# Reshaping a minibinder for the UPF0102 protein DealDRAFT_1984

The target, DealDRAFT_1984 from Bacillota (possibly one domain of it): MKTLGQKGEELAVDHLRRAGYLILARNWRCERGEIDIVAKAGNILVFVEVKTRRSSRLGTPQEAVDFRKQEKLRHLAYRFINATGITAAEYRFDVAAVNAKNNTVTIIKNAF

The starting 75-residue minibinder: NFFYEIFKKYSREELQDLYEAYFQQFANAREELAEYEGKGDKKKVAEVEAKIELLQEILAVLEQLVKEKFEAENQ

In silico complex, binder last:
């Protein structure tokens, strides 16, 4: 049985694949945390945070990734790059906003 | 290229699945390399280095094919 988070990540991966992204890794972990999705958009290495909701409540302000989470994700990205040796001309942090009720995905580029 | 000829028959979806699987093997091999380097096990280091080189070639071919097929689908 898939959790809400697992469904959200699968929807986000499918969306990214259809948009021409190359998926490198999912749920990449180290001692300090996890990156939900690592992908490439052309020559841009993209680190994607997946935010999934079951509610269809419209007008709710989109949850921001706070400064501490942003710093943590930047550090995790650095660890990923060092561990794998992957290089890119540019690095980017995106949010995949997933509505699990209607299976829609919105990518917020350069979210932080 | 030997791997190009092998993999070009697969669909873009299949190639993407293969890429993720080989990338995981590549990432695991880099961890193994660091471990054996720390132990000073020269024979294992050489074996893992050869594995990494092979995996890098495969990943480069898969990335190329995924890109080519995406472009063909969207012309």
């Amino acid at each position: 049985m898939k959790t809400l988070g697992q469904k959200g990540e699968e929807l986000a991966v499918d969306h990214l694949r259809r948009a021409g992204y190359l998926i490198l890794a999912r749920n990449w972990r180290c001692e300090r945390g996890e990156i939900d999705i690592v992908a490439k958009a052309g020559n841009i290495l993209v680190f994607v945070e997946v935010k999934t909701r079951r509610s269809s409540r419209l007008g709710t302000p989109q949850e921001a990734v706070d400064f501490r989470k942003q710093e943590k994700l930047r550090h995790l990205a650095y660890r990923f790059i060092n561990a794998t040796g992957i290089t890119a001309a540019e690095y980017r942090f995106d949010v995949a906003a997933v509505n699990a009720k209607n299976n829609t995905v919105t990518i917020i580029k350069n979210a932080f | 290229n030997f791997f190009y000829e092998i993999f070009k028959k697969y669909s873009r979806e299949e190639l993407q699945d293969l890429y993720e699987a080989y990338f995981q093997q590549f990432a695991n091999a880099r961890e193994e390399l660091a471990e054996y380097e720390g132990k000073g096990d020269k024979k294992k280091v050489a074996e893992v280095e050869a594995k990494i080189e092979l995996l890098q070639e495969i990943l480069a071919v898969l990335e190329q094919l995924v890109k080519e097929k995406f472009e063909a689908e969207n012309q």

The site combines a largely hydrophobic target strand, L22 to A25, with the nearby positive charges of R17, R26 and K40 and a helix-and-loop patch from F80 to I86. Binder helix 2 supplies most of the interface, while helix 3 reaches target A19, G20, L22 and K40. All structures and outcomes here are computed, not measured. Each design is compared with the parent sequence, the best one so far.

## Around the target strand and beyond

Design 1 changes K to R at position 51, and its predicted binding resembles that of the parent sequence. Neither side chain keeps a contact with the target from this helix 3 position. K51 stays.

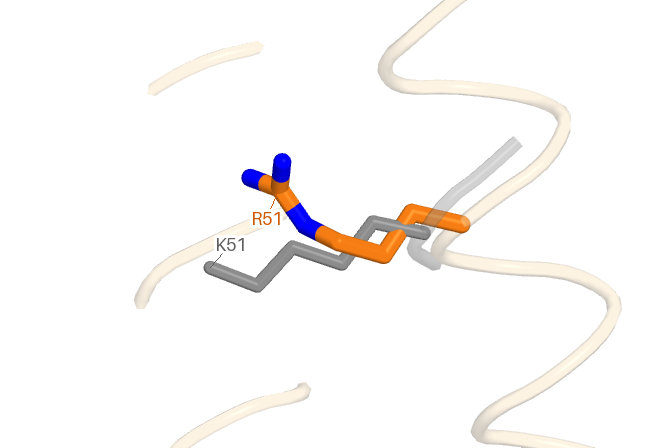
K to R at position 51, with the old side chain gray and the new one orange; target residues, blue in close-ups, are too distant to appear. The close-ups each come from a single predicted structure, whose polar contacts are dashed; the text goes by what most predictions agree on, which may be fewer bonds.

With Y to H at position 19 and A to I at position 27, the target is expected to find design 2 a tighter partner. Binder Y19 lies against target L22 and L24, whereas H19 keeps only L22. Binder I27 grazes target A25 and T84, where alanine has no lasting contact. Binder Q16 also shifts its hydrogen bonding along the target backbone, from I23 to R17 and Y21. Neither helix 2 substitution can be credited alone, and both are carried forward.

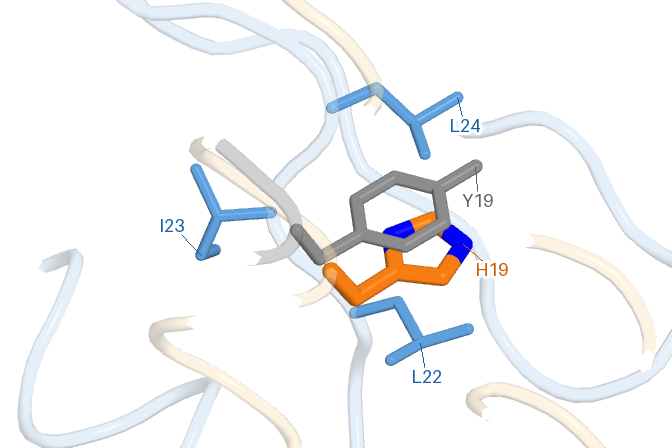
Y to H at position 19, beside target L22, I23 and L24.

Design 3 grafts F to Y at position 2 and E to A at position 53 onto the parent sequence, improving its modelled grip. These positions, in helices 1 and 3, have no stable target contact before or after. Binder F23 trades target T84 for A25, but the contacts do not explain the gain. Both substitutions are kept.

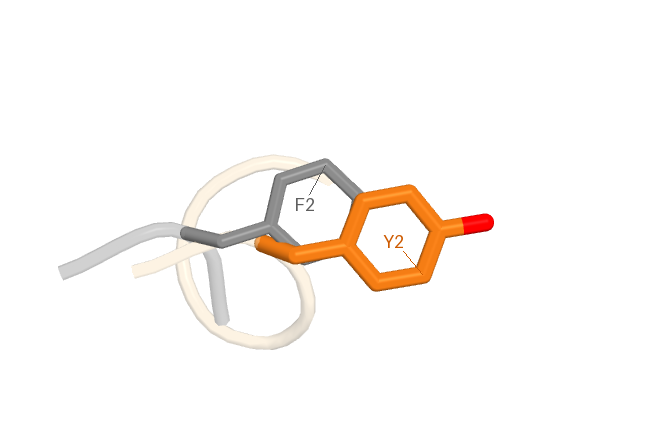
F to Y at position 2, with no target residue near enough to draw.

## The target arginines and the T84 patch

For design 4, D to Q at position 17, the prediction is impaired binding. Binder D17, on helix 2, forms a salt bridge with target R17, which neutral glutamine only brushes. The negative charge probably matters, so D17 stays.

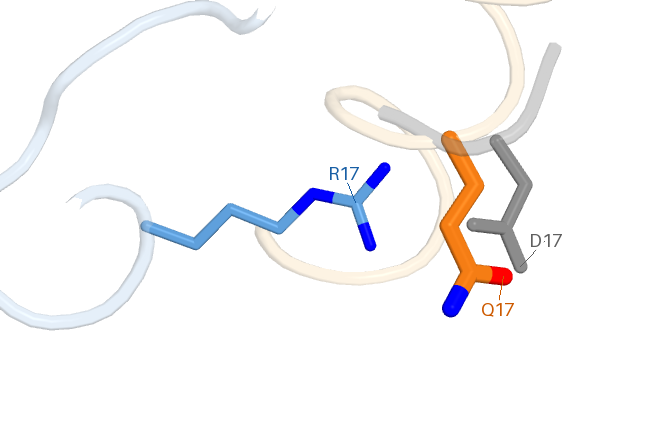
D to Q at position 17, opposite target R17.

When design 5 introduces F to K at position 26 and V to I at position 66, predicted binding is greatly weakened. Binder F26 on helix 2 rests on target T84, and binder V66 on helix 3 rests on target L22. Their replacements hardly reach these partners, and binder E63 loses its salt bridge to target K40. Either substitution could be responsible, and neither is kept.

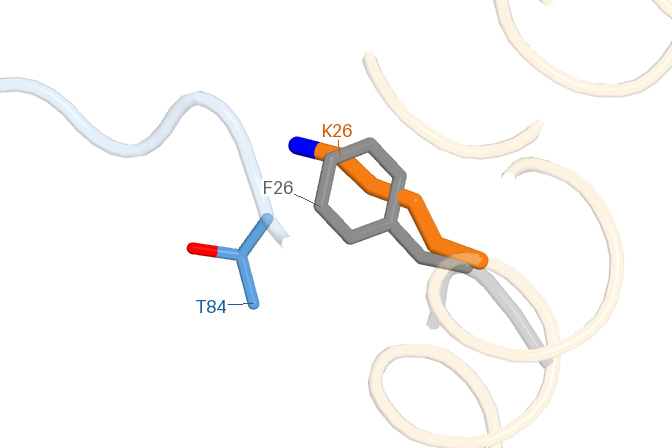
F to K at position 26, beside target T84.

Design 6, with Q to Y at position 16 and F to L at position 70, is predicted to bind far worse. On helix 2, binder Q16 touches and hydrogen-bonds to target R17; tyrosine bonds to that residue's backbone and adds contact with target L22. On helix 3, binder F70 covers target A19 and G20, while leucine only skims G20. Such small residues may need a broad ring over them, though the paired change leaves the cause open. The parent sequence stands.

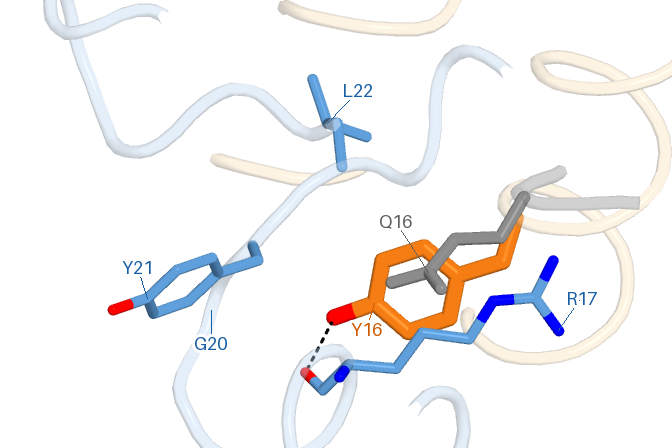
Q to Y at position 16, with target R17, G20, Y21 and L22.

Design 7 combines Q to N at position 16 with E to G at position 20, and its computed binding trails far behind the parent sequence. Binder N16 contacts target R17 and L22 and bonds to the backbone of Y21 and I23. Glycine, however, gives up the salt bridges from binder E20 to target R17 and R26, and most of its contact with target I23. It may also destabilize helix 2. Both substitutions are dropped.

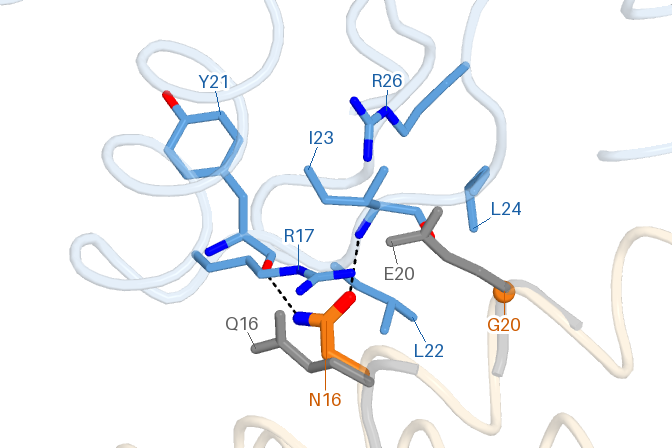
Q to N at position 16 and E to G at position 20, near target R17, I23 and R26.

Given Q to L at position 16 and R to W at position 30, design 8 is expected to be a much looser partner. Leucine still touches target R17 but loses the hydrogen bond. Binder R30, on helix 2, bonds to the backbone of target N82 and A83; tryptophan instead bonds to that of T84 and lies against T84 and G85. Binder F26 also loses target T84. The bulky ring may disturb this patch, but its effect is not isolated. Neither substitution is kept.

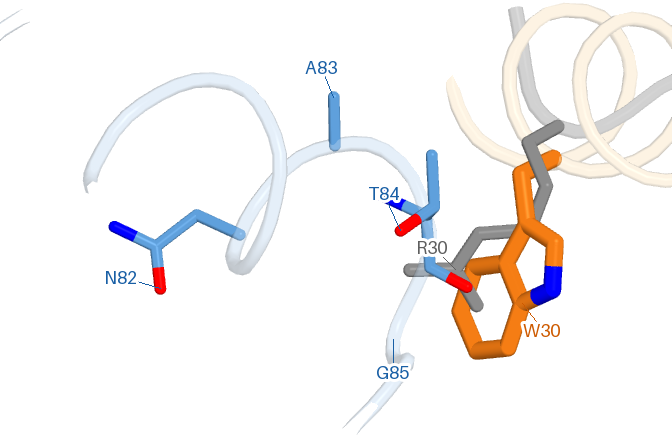
R to W at position 30, beside target N82, A83, T84 and G85.

## The hydrophobic centre and its borders

Grafting H to F at position 19 onto the parent sequence improves the predicted grip of design 9. Histidine contacts only target L22, while phenylalanine spans L22 and L24, as the original tyrosine does. A larger, nonpolar ring probably suits these leucines better than histidine. F19 joins the parent sequence, showing that one member of a successful pair can still be bettered.

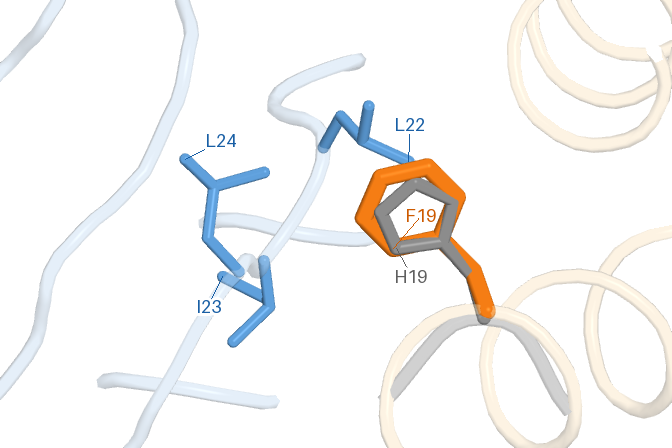
H to F at position 19, with target L22, I23 and L24.

The prediction for design 10, E to M at position 20, is impaired binding. Methionine keeps contact with target I23 and leans on R26, but cannot form glutamate's salt bridges to target R17 and R26. Packing apparently does not replace charge here, and E20 stays.

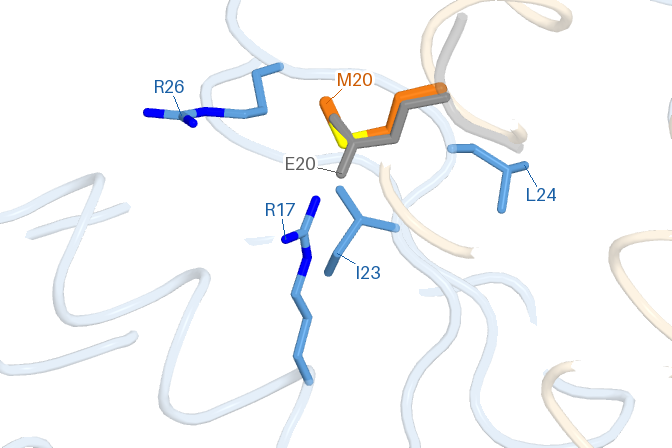
E to M at position 20, among target R17, I23, L24 and R26.

When D to M at position 17 and V to L at position 66 enter in design 11, modelled binding is sharply weakened. Methionine loses the salt bridge to target R17 and finds no stable replacement, while leucine meets target L22 only lightly compared with valine. The charge loss echoes design 4, although leucine's share is unknown. Both are discarded.

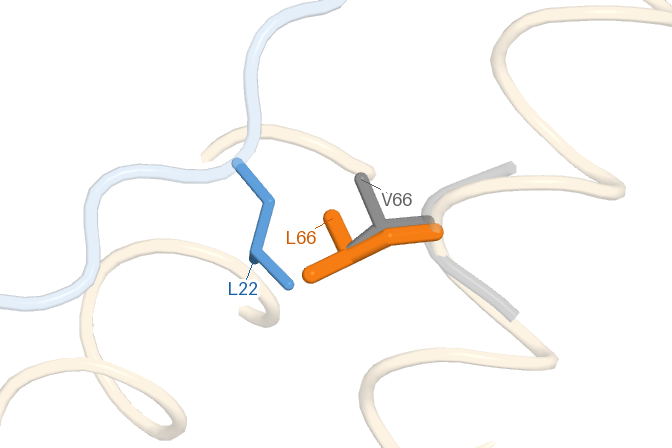
V to L at position 66, beside target L22.

Design 12, F to K at position 23, is predicted to bind far worse. From helix 2, binder F23 nestles among target L24, F80, T84 and I86. The lysine variant cannot be placed reliably on the target, so its contacts are unknown. The likely problem is a charge replacing a ring in a mostly nonpolar pocket. F23 remains.

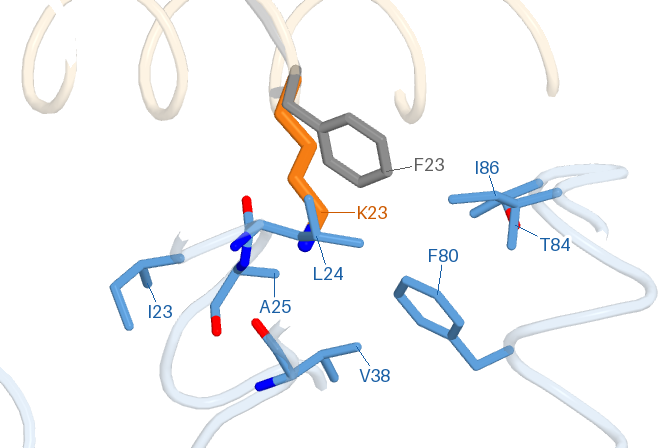
F to K at position 23, laid onto the parent sequence's pose, near target L24, F80, T84 and I86.

With F to M at position 19 and F to Y at position 23, computed binding by design 13 falls far short of the parent sequence. Methionine holds target L22 but loses L24. Tyrosine holds target L24 and I86 but loses F80 and T84, and binder R30 no longer bonds to target A83. The pocket may tolerate a hydroxyl poorly, though losing the ring at position 19 could also account for the drop. Neither is retained.

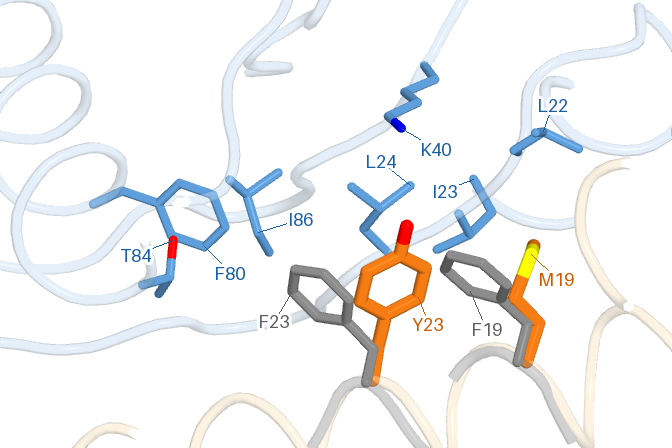
F to M at position 19 and F to Y at position 23, near target L22, L24, F80, T84 and I86.

## The polar rim

Carrying Q to E at position 16 and E to T at position 20, design 14 is expected to be a much looser partner. Binder E16 stays against target R17 and adds a hydrogen bond through its own backbone. Threonine hydrogen-bonds to target R17 and the I23 backbone, but the salt bridges of binder E20 disappear. Moving the acid one helical turn seems not to compensate, and the parent sequence stands.

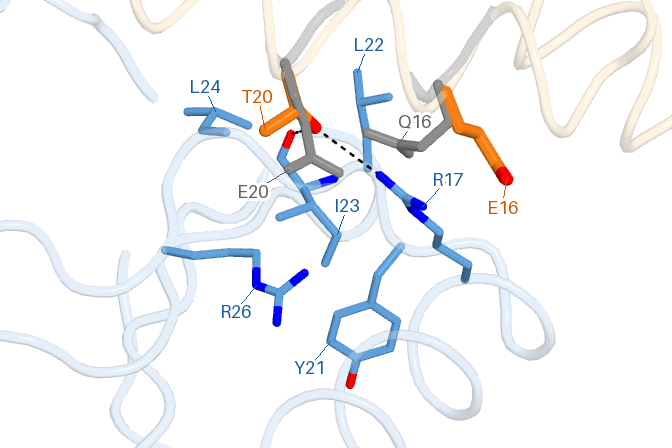
Q to E at position 16 and E to T at position 20, near target R17, I23 and R26.

Design 15 grafts on Q to R at position 16 and R to Y at position 30, greatly loosening the predicted grip. In the parent sequence, Q16 touches target R17, and R30 engages target A83 and T84. The variant has no dependable bound arrangement, so repulsion from target R17 and lost backbone bonding are only possible causes. Both substitutions are dropped.

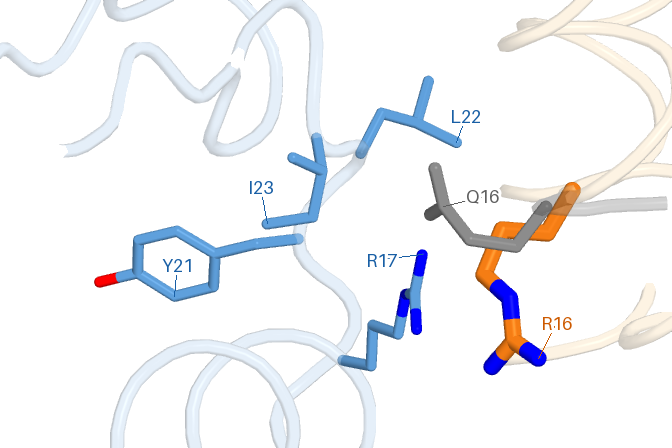
Q to R at position 16, with target R17, Y21, L22 and I23.

For design 16, E to T at position 13 and Q to N at position 16, the prediction is essentially unaltered binding. On helix 2, threonine loses glutamate's glancing contact with target R17, while asparagine rests against R17 as glutamine does. This tolerance suggests that glycine is the main liability in design 7. The parent sequence is unchanged.

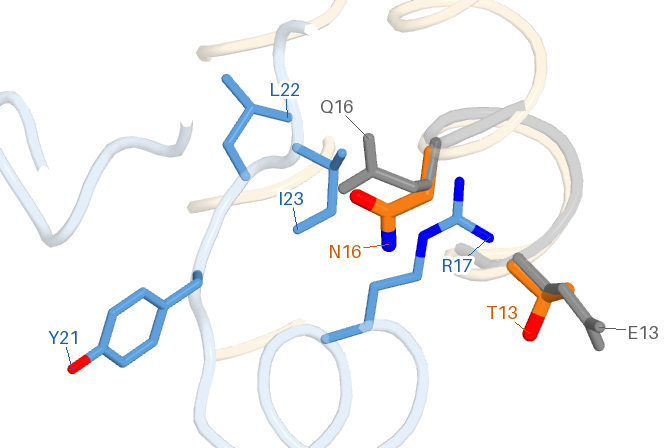
E to T at position 13 and Q to N at position 16, with target R17, Y21, L22 and I23.

## The whole interface

The best overall is design 9, predicted to bind far better than the start. It differs by Y2, F19, I27 and A53.

Its sequence: NYFYEIFKKYSREELQDLFEAYFQQFINAREELAEYEGKGDKKKVAEVEAKIALLQEILAVLEQLVKEKFEAENQ

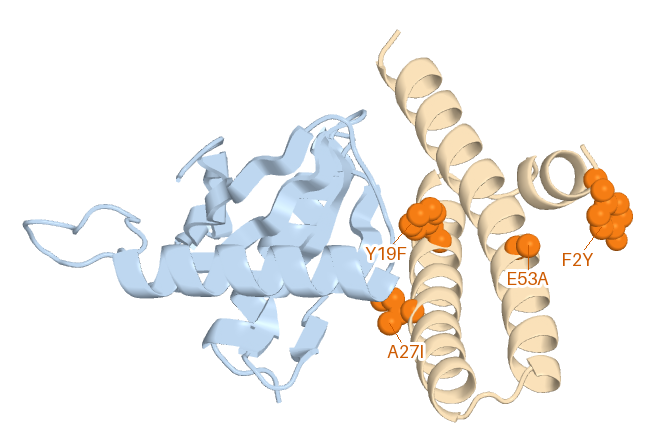
The final complex, with the target pale blue, the binder pale orange and side chains that differ from the start as orange spheres.

The predictions favor nonpolar rings at the centre: binder F19 across target L22 and L24, and binder F23 among target L24, F80, T84 and I86. Alongside, they favor acids, with binder D17 facing target R17 and binder E20 facing target R17 and R26.

Evidence for the edges comes only from paired substitutions. It supports keeping binder F26 and R30 at the target's T84 patch, compact V66 against target L22, and aromatic F70 over target A19 and G20. Binder position 16 appears to accept either glutamine or asparagine. The predictions argue against neutralizing the acids or putting charge at binder position 23, and less certainly against adding a hydroxyl there or enlarging V66.